The target is an AAA-ATPase-like domain-containing protein from Thermaurantimonas aggregans.

Target sequence: MPWSTSSGAEETSSKASSSTTNRTFRSIPVIKIPFASISYREISLSTALNDELDRIAHSYGHSLAGQSLSVKFGELIKVLHTASGQKVVVLIDEYDKPLIDYLDKDSLPCARQNRSVLKSFYSVLKNADPNLKLVFITILNCFIY

Starting minibinder sequence: EEEEEEEEKEELLALMRDFAKEQNKKKGKPIFGFFRIKGRAYAVLFENNEMKVIEVPDPFEDN

Computed backbone of the complex, before any changes:
């Protein structure tokens, strides 16, 4: 549901909304995901990202209703765009870390699973392009690209 | 109109530079990455407090 006016706007005396009809938001909403700082090794990458998205939403006063990681991510981007009136900036640090951590022979199934999760995660960003102002992704291993 | 577009560009550049600088300090290494603006993709190298940028095909669009 849209933002609550929370009573402060009930003044009706002048109704001349010349000064307030098109409020400009002061800051651009930012989704920052530092892969090194989330707990994907202790819990799955999907769960860790899910928790991080909920944490980010909560910091902006929102609860996400989506039931999958991809739906939650798309929901977060749209909610922040709507609430702020500004397209969203996404900053991702060490995007390839959940792959690099598992490159040894015995860990390859985990790396493949994580690659699938990361691919889905990026697809959300591509589909959400109309709601995004900037996507900036850092990587640890430039030789992959 | 033109002023708003220039202010937005400067704000985005500052965000990217600050983010890359923060990561550079934490890791003590050059920062490699990619960004997208208005459907166009760019590769980034941040080293020696300098950000070098070139336009590239989307590095994550492999399907």
């Amino acid at each position: 549901m849209p933002w609550s006016t929370s009573s402060g706007a009930e003044e009706t005396s002048s109704k001349a909304s010349s000064s307030t009809t098109n409020r400009t938001f002061r800051s651009i909403p930012v989704i920052k995901i530092p892969f090194a700082s989330i707990s994907y090794r202790e819990i799955s990458l999907s769960t860790a990202l899910n928790d991080e998205l909920d944490r980010i939403a909560h910091s902006y006063g929102h609860s996400l209703a989506g039931q999958s990681l991809s739906v939650k991510f798309g929901e977060l981007i749209k909610v922040l765009h709507t609430a702020s009136g500004q397209k969203v900036v996404v900053l991702i640090d060490e995007y390839d870390k959940p792959l690099i951590d598992y490159l040894d022979k015995d860990s390859l199934p985990c790396a493949r699973q994580n690659r699938s999760v990361l691919k889905s995660f990026y697809s959300v960003l591509k589909n959400a392009d109309p709601n995004l102002k900037l996507v900036f992704i850092t990587i640890l291993n430039c030789f992959i690209y | 109109e033109e002023e708003e577009e220039e202010e937005e560009k400067e704000e985005l550049l500052a965000l990217m530079r600050d983010f890359a600088k923060e990561q550079n300090k934490k890791k003590g290494k050059p920062i490699f990455g990619f960004f997208r603006i208005k459907g166009r993709a760019y590769a980034v190298l941040f080293e020696n407090n300098e950000m070098k940028v070139i336009e590239v095909p989307d590095p994550f669009e492999d399907n």

Every structure and every effect on binding described here is computed, not measured.

## Design 1: F19L/F34P

F19, on the binder's first helix, packs against the target's K32, L91, I92, D93, F136 and T138. F34, on its first strand, touches the target's I139 and Y145 and forms a backbone hydrogen bond with I137. Does F19L/F34P raise, lower or preserve predicted binding?

It lowers it sharply, and no reliable pose emerges. Proline lacks the backbone NH used in strand pairing and leucine fills less space than phenylalanine, so either could be responsible.

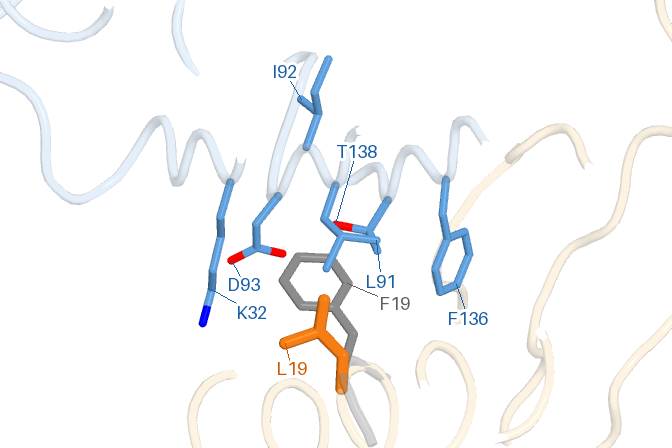
F19L, laid onto the earlier pose near target K32, L91 and F136, with the old side chain gray, the new one orange and target residues blue. Each close-up shows one of several predicted models, with close polar atoms joined by dashes; only those that persist from model to model count as bonds in the text.

## Design 2: F32N/R36E

On the binder's first strand, F32 pairs with the backbone of target I139 and touches I139 and C142. Binder R36 pairs with target V135, rests on Y122 and forms a salt bridge with D129. Would discarding F32N/R36E mean missing a better predicted binder?

No, predicted binding falls steeply, and the binder cannot be placed with confidence. Putting glutamate beside the target's acidic D129 plausibly turns attraction into repulsion, though F32N may contribute.

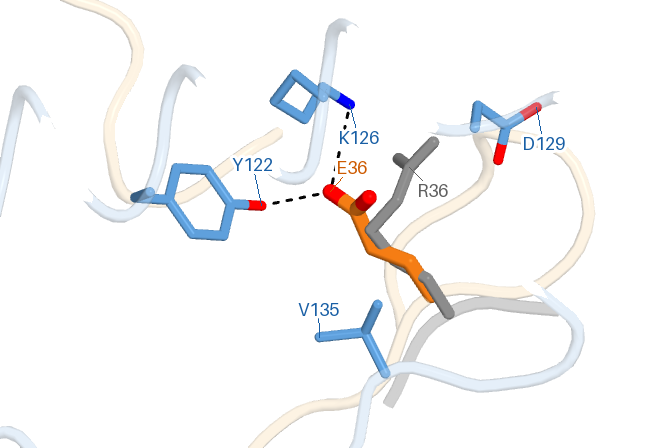
R36E beside target Y122, K126, D129 and V135.

## Design 3: F19M/F35V

Binder F19 has its broad contact around target L91 and F136, while strand residue F35 lies against target L134 and F136. What does F19M/F35V do to the modelled complex?

It weakens it. M19 touches only the target's L91, L134 and F136, V35 keeps only F136, and binder E22 loses its salt bridge to target K32. Flexible methionine may cover this surface less well than a flat ring.

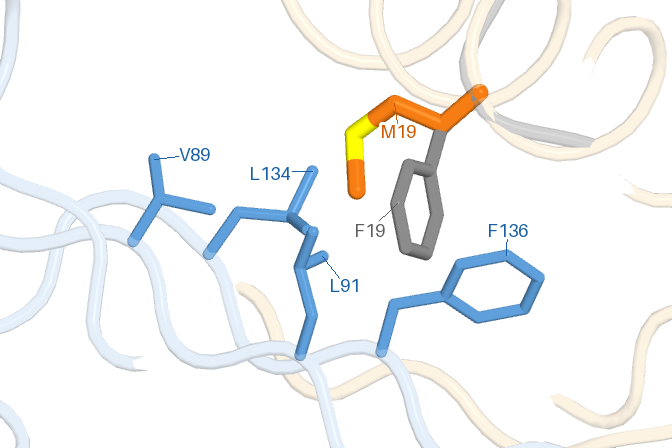
F19M near target V89, L91, L134 and F136, with the old binder laid onto the new pose.

## Design 4: E8K/D58I/P59N

The binder's helical E8 forms a salt bridge with target K133. In the binder's final loop, D58 hydrogen-bonds to target Y122 and P59 grazes Y145. Is E8K/D58I/P59N expected to gain or lose affinity?

It is expected to lose affinity. No new residue holds a steady contact, and the salt bridges from binder R36 and E61 to target D129 and K126 disappear. Lysine would repel the target's K133, and isoleucine cannot replace aspartate's side-chain hydrogen bond.

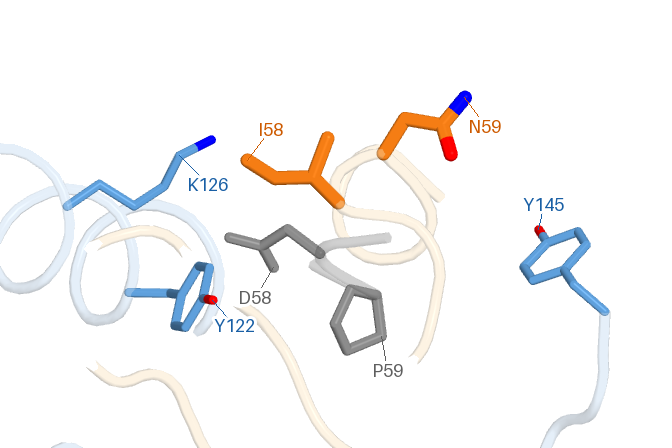
D58I and P59N near target Y122, K126 and Y145.

## Design 5: M16W/K27N/F60M

On the binder's helix, M16 packs against target L134 and F136, and K27 forms salt bridges with D93 and E94. The binder's loop residue F60 touches target Y95, Y122, I137 and Y145. Does predicted binding rise, fall or hold with M16W/K27N/F60M?

It falls a long way, leaving no trustworthy pose. Tryptophan may crowd the interface and asparagine removes a complementary charge, but the three effects cannot be separated.

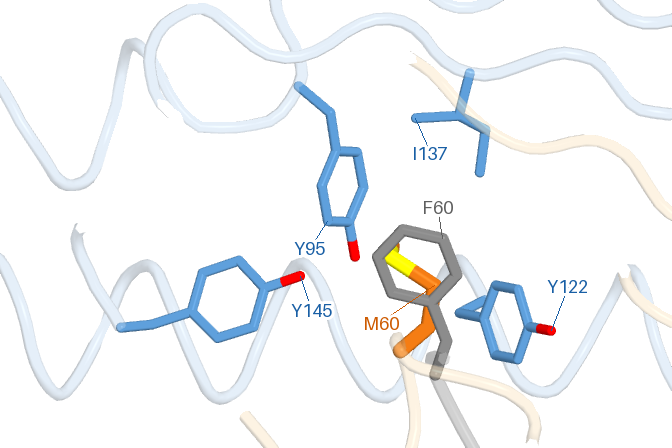
F60M among target Y95, Y122, I137 and Y145.

## Design 6: F32R/F60L

Binder F32 sits on the strand beside target I139 and C142, and binder F60 lies among target Y95, Y122, I137 and Y145. Would passing over F32R/F60L cost us a better predicted binder?

Yes, it is predicted to bind better and becomes the current lead. R32 keeps the backbone bond to target I139, and L60 keeps target Y95 and Y122. Binder F34 now packs against target Y122 and I137, perhaps using room freed by the smaller leucine. Neither edit is tested alone.

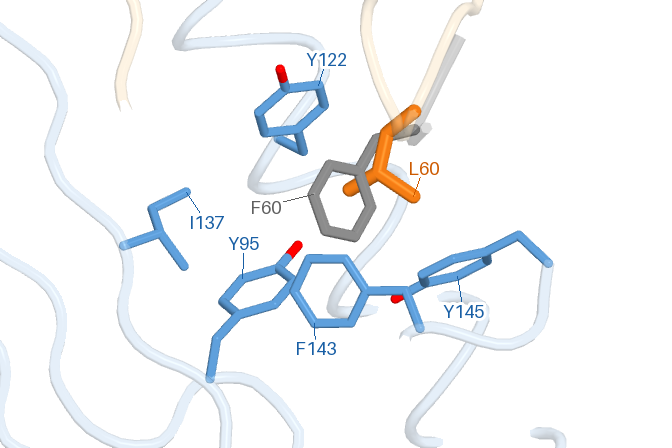
F60L near target Y95, Y122, I137, F143 and Y145.

## Design 7: E8M/F19Y/K29Q

In the current lead, E8 pairs with target K133, F19 retains its broad contact, and loop residue K29 brushes target L140. How does E8M/F19Y/K29Q change the modelled strength of the complex?

The complex weakens. M8 cannot form the salt bridge, Y19 touches only target K32, L91 and F136, and binder E22 loses its bridge to target K32. Q29 still just brushes the target. The lost charge pairs, or a hydroxyl in a largely nonpolar site, could explain the decline.

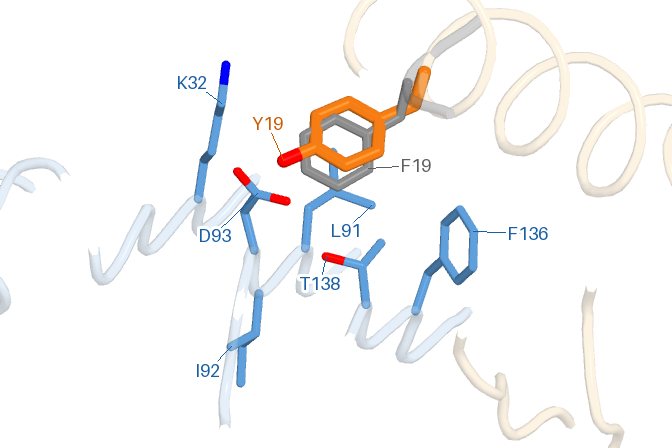
F19Y near target K32, L91, D93 and F136.

## Design 8: R32M/R36K/D58W

Binder R32 bonds to the backbone of target I139. Binder R36 and D58 both contact target Y122, with R36 also reaching D129 and V135. Should R32M/R36K/D58W gain or lose predicted affinity?

It loses. The strand's backbone bonds survive, and W58 still hydrogen-bonds to target Y122. However, K36 loses target Y122 and D129, and binder F34 loses its packing on Y122 and I137. Charge alone seems insufficient at position 36, where arginine's flat tip may matter.

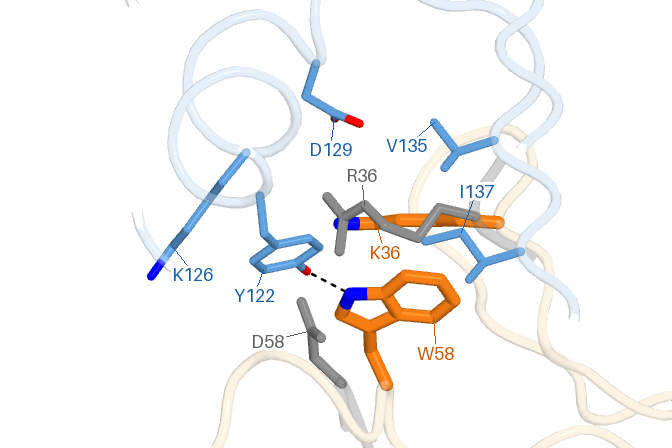
R36K and D58W near target Y122, D129 and V135.

## Design 9: E8H/D62L

Binder E8 packs and pairs with target K133, while D62, in the final loop, lightly touches target K119 and K126. Is E8H/D62L predicted to raise, lower or preserve binding?

It is predicted to lower it. H8 only skims target Q86 and K133, and L62 has no lasting contact. Both edits remove a negative charge near target lysines, which probably costs attraction.

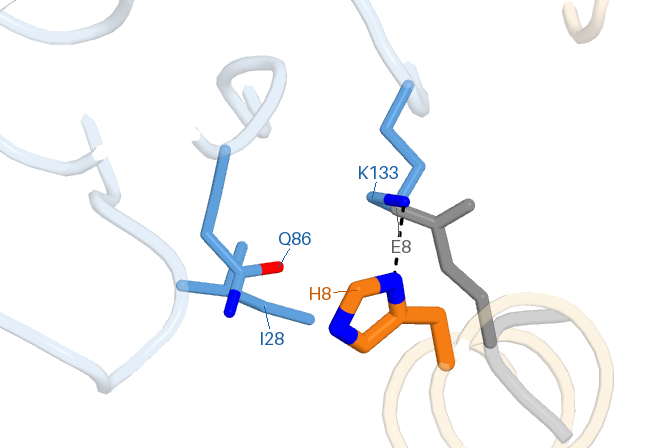
E8H near target I28, Q86 and K133, with the old binder laid onto the new pose.

## Design 10: Q23L/R36N

The binder's helical Q23 rests against target D93, and its R36 contacts target Y122, D129 and V135. Would leaving out Q23L/R36N mean overlooking a stronger predicted binder?

No, predicted binding declines. L23 still touches target D93, though binder F19 loses I92 and D93. N36 hydrogen-bonds to target Y122 and keeps the backbone pairing, but is short and uncharged. The missing bridge to target D129 is a likely cost.

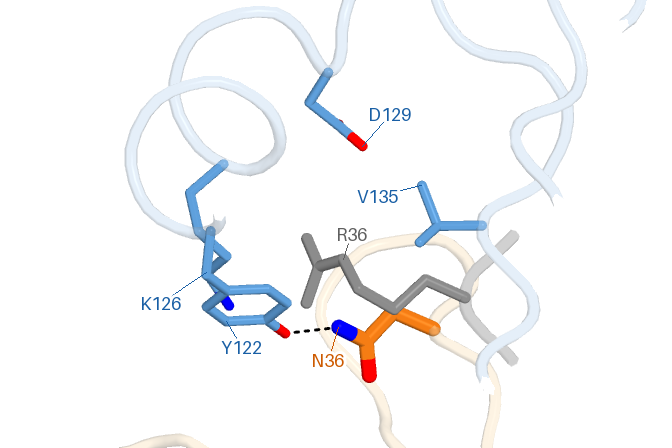
R36N beside target Y122, K126, D129 and V135.

## Design 11: L12T/F34L

On the binder's helix, L12 packs against target K133 and L134. Binder F34 packs against target Y122 and I137 and bonds to the latter's backbone. What does L12T/F34L do to the computed complex?

It weakens it greatly. T12 retains only target L134, L34 stops packing on I137 while keeping the backbone bond, and binder F19 loses target I92. These modest changes do not readily explain so large a drop.

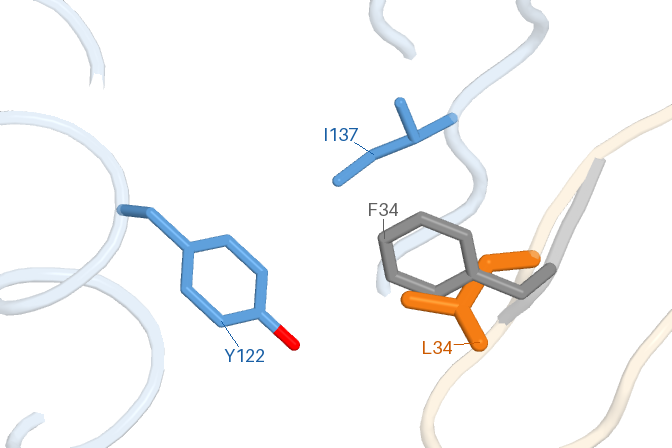
F34L near target Y122 and I137, with the old binder laid onto the new pose.

## Design 12: L15I/Q23L

Binder L15, on the first helix, has no steady target contact, and Q23 lies against target D93. Is L15I/Q23L likely to gain or lose affinity in the model?

It gains predicted affinity and becomes the current lead. I15 reaches target V89, while L23 keeps target D93 and binder F19 loses it. Isoleucine's different branching may suit this nonpolar surface, although the credit cannot be divided. Q23L's presence here also points toward R36N as the trouble in design 10.

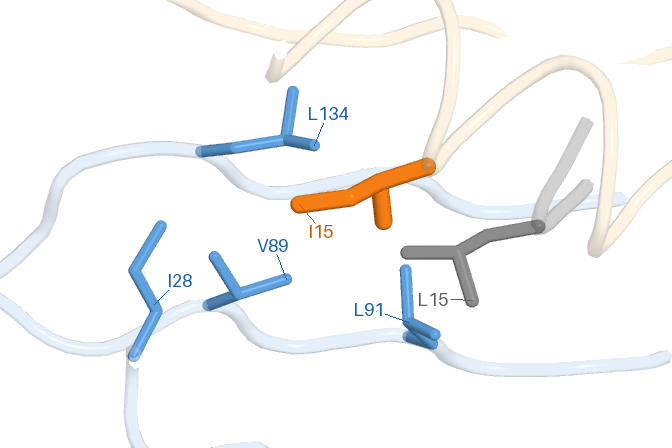
L15I near target I28, V89, L91 and L134.

## Design 13: L12T/N63Q

Binder L12 touches target K133 and L134, and N63, the binder's last residue, makes no stable contact. Does L12T/N63Q lift, reduce or maintain predicted binding?

It reduces it. T12 keeps both neighbours and Q63 stays free, but binder E11 loses target I28 and binder F19 loses I92. The smaller threonine may alter how the helix sits.

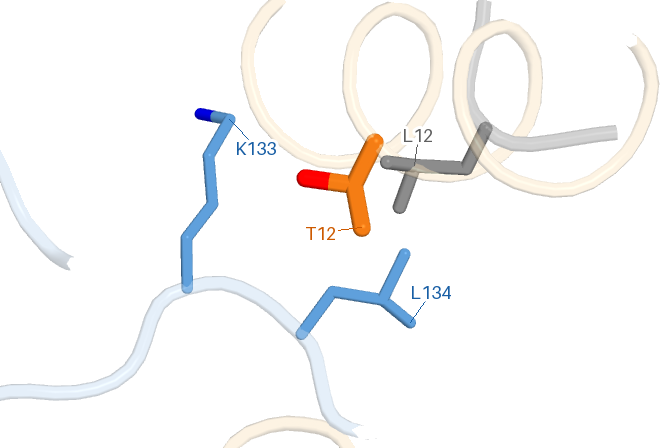
L12T beside target K133 and L134.

## Design 14: L12T/F34L/F35A

The current lead's L12 contacts target K133 and L134, its F34 contacts Y122 and I137, and its F35 contacts L134 and F136. Would setting L12T/F34L/F35A aside forfeit a better predicted binder?

Yes, predicted binding improves, making this the current lead. A35 scarcely touches the target, but T12 hydrogen-bonds to target K133, which also gains a salt bridge from binder E11 and packing from I15. L34 adds target F143.

Removing the ring at 35 may let helix and strand settle differently. Still, this design differs from design 11 by L15I/Q23L too, so F35A cannot take sole credit.

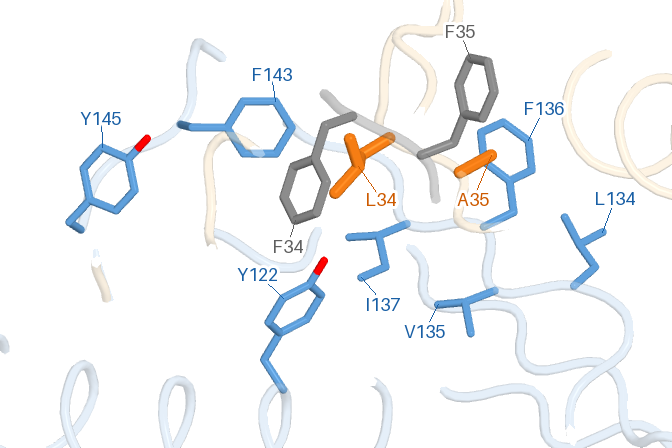
F34L and F35A near target Y122, L134, F136, I137 and F143.

## Design 15: E11P/K29R/N63Q

The binder's helical E11 now forms a salt bridge with target K133, while its K29 and N63 lack steady contacts. What effect does E11P/K29R/N63Q have on the modelled complex?

Nothing notable, so the current lead stays. P11 loses contact, R29 gains a salt bridge to target E94, and Q63 grazes target K119. One bridge may offset the other.

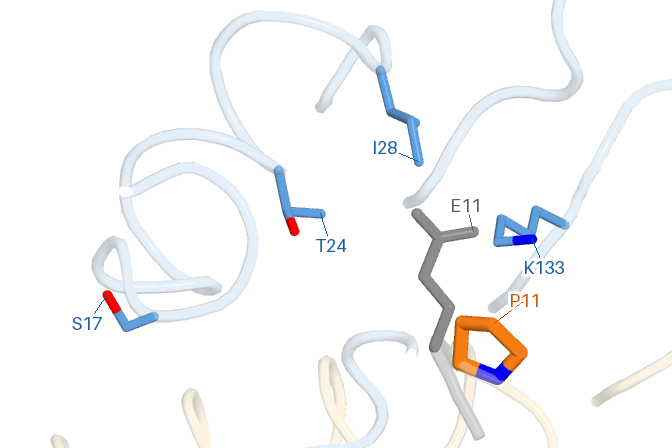
E11P near target S17, T24, I28 and K133.

## Design 16: M16A/K29R

Binder M16 packs against target L134 and F136, and K29 sits in a loop without a lasting partner. Should we expect M16A/K29R to gain or lose affinity?

Neither: predicted affinity holds, and the edits are not carried forward. A16 keeps only target F136 and binder E11 loses target K133, while R29 again pairs with target E94 and binder T12 gains packing on K133. Gains and losses may balance.

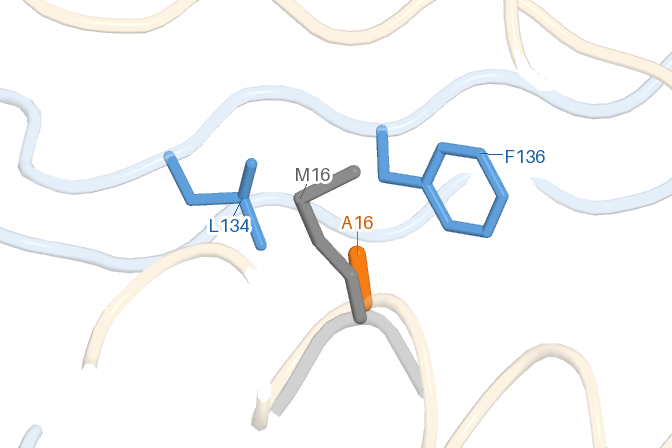
M16A beside target L134 and F136.

## What the target wants

Design 14 is the best overall, carrying L12T/L15I/Q23L/F32R/F34L/F35A/F60L. It has a confidently modelled interface and is predicted to bind far better than the start.

Final sequence: EEEEEEEEKEETLAIMRDFAKELNKKKGKPIRGLARIKGRAYAVLFENNEMKVIEVPDPLEDN

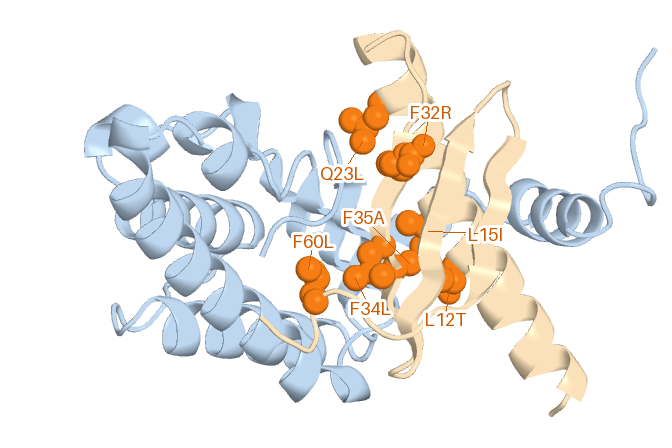
The final complex, with the target pale blue, the binder pale orange and side chains that differ from the start as orange spheres.

The predictions favor a binder strand whose positions 32, 34 and 36 pair with the backbone of target I139, I137 and V135. Arginine suits position 36, reaching both target Y122 and D129. Alongside it, the helix covers the target's nonpolar V89, L91, L134 and F136 with I15, M16 and F19. Every design replacing binder R36 or F19 fares worse, though always with other edits present.

Around this core, the predictions favor complementary charges: binder E22 for target K32, K27 for D93 and E94, E61 for K126, and acidic residues near K133. Binder D58 supplies a hydrogen bond to target Y122. Large rings are not needed everywhere, since arginine at 32, leucine at 34 and 60, and alanine at 35 all appear in the best design.

The predictions argue against proline in the pairing strand, like charges facing each other, and possibly extra bulk at 16. They also warn against moving edits between backgrounds on trust, since L12T/F34L is favored only in the company of L15I, Q23L and F35A.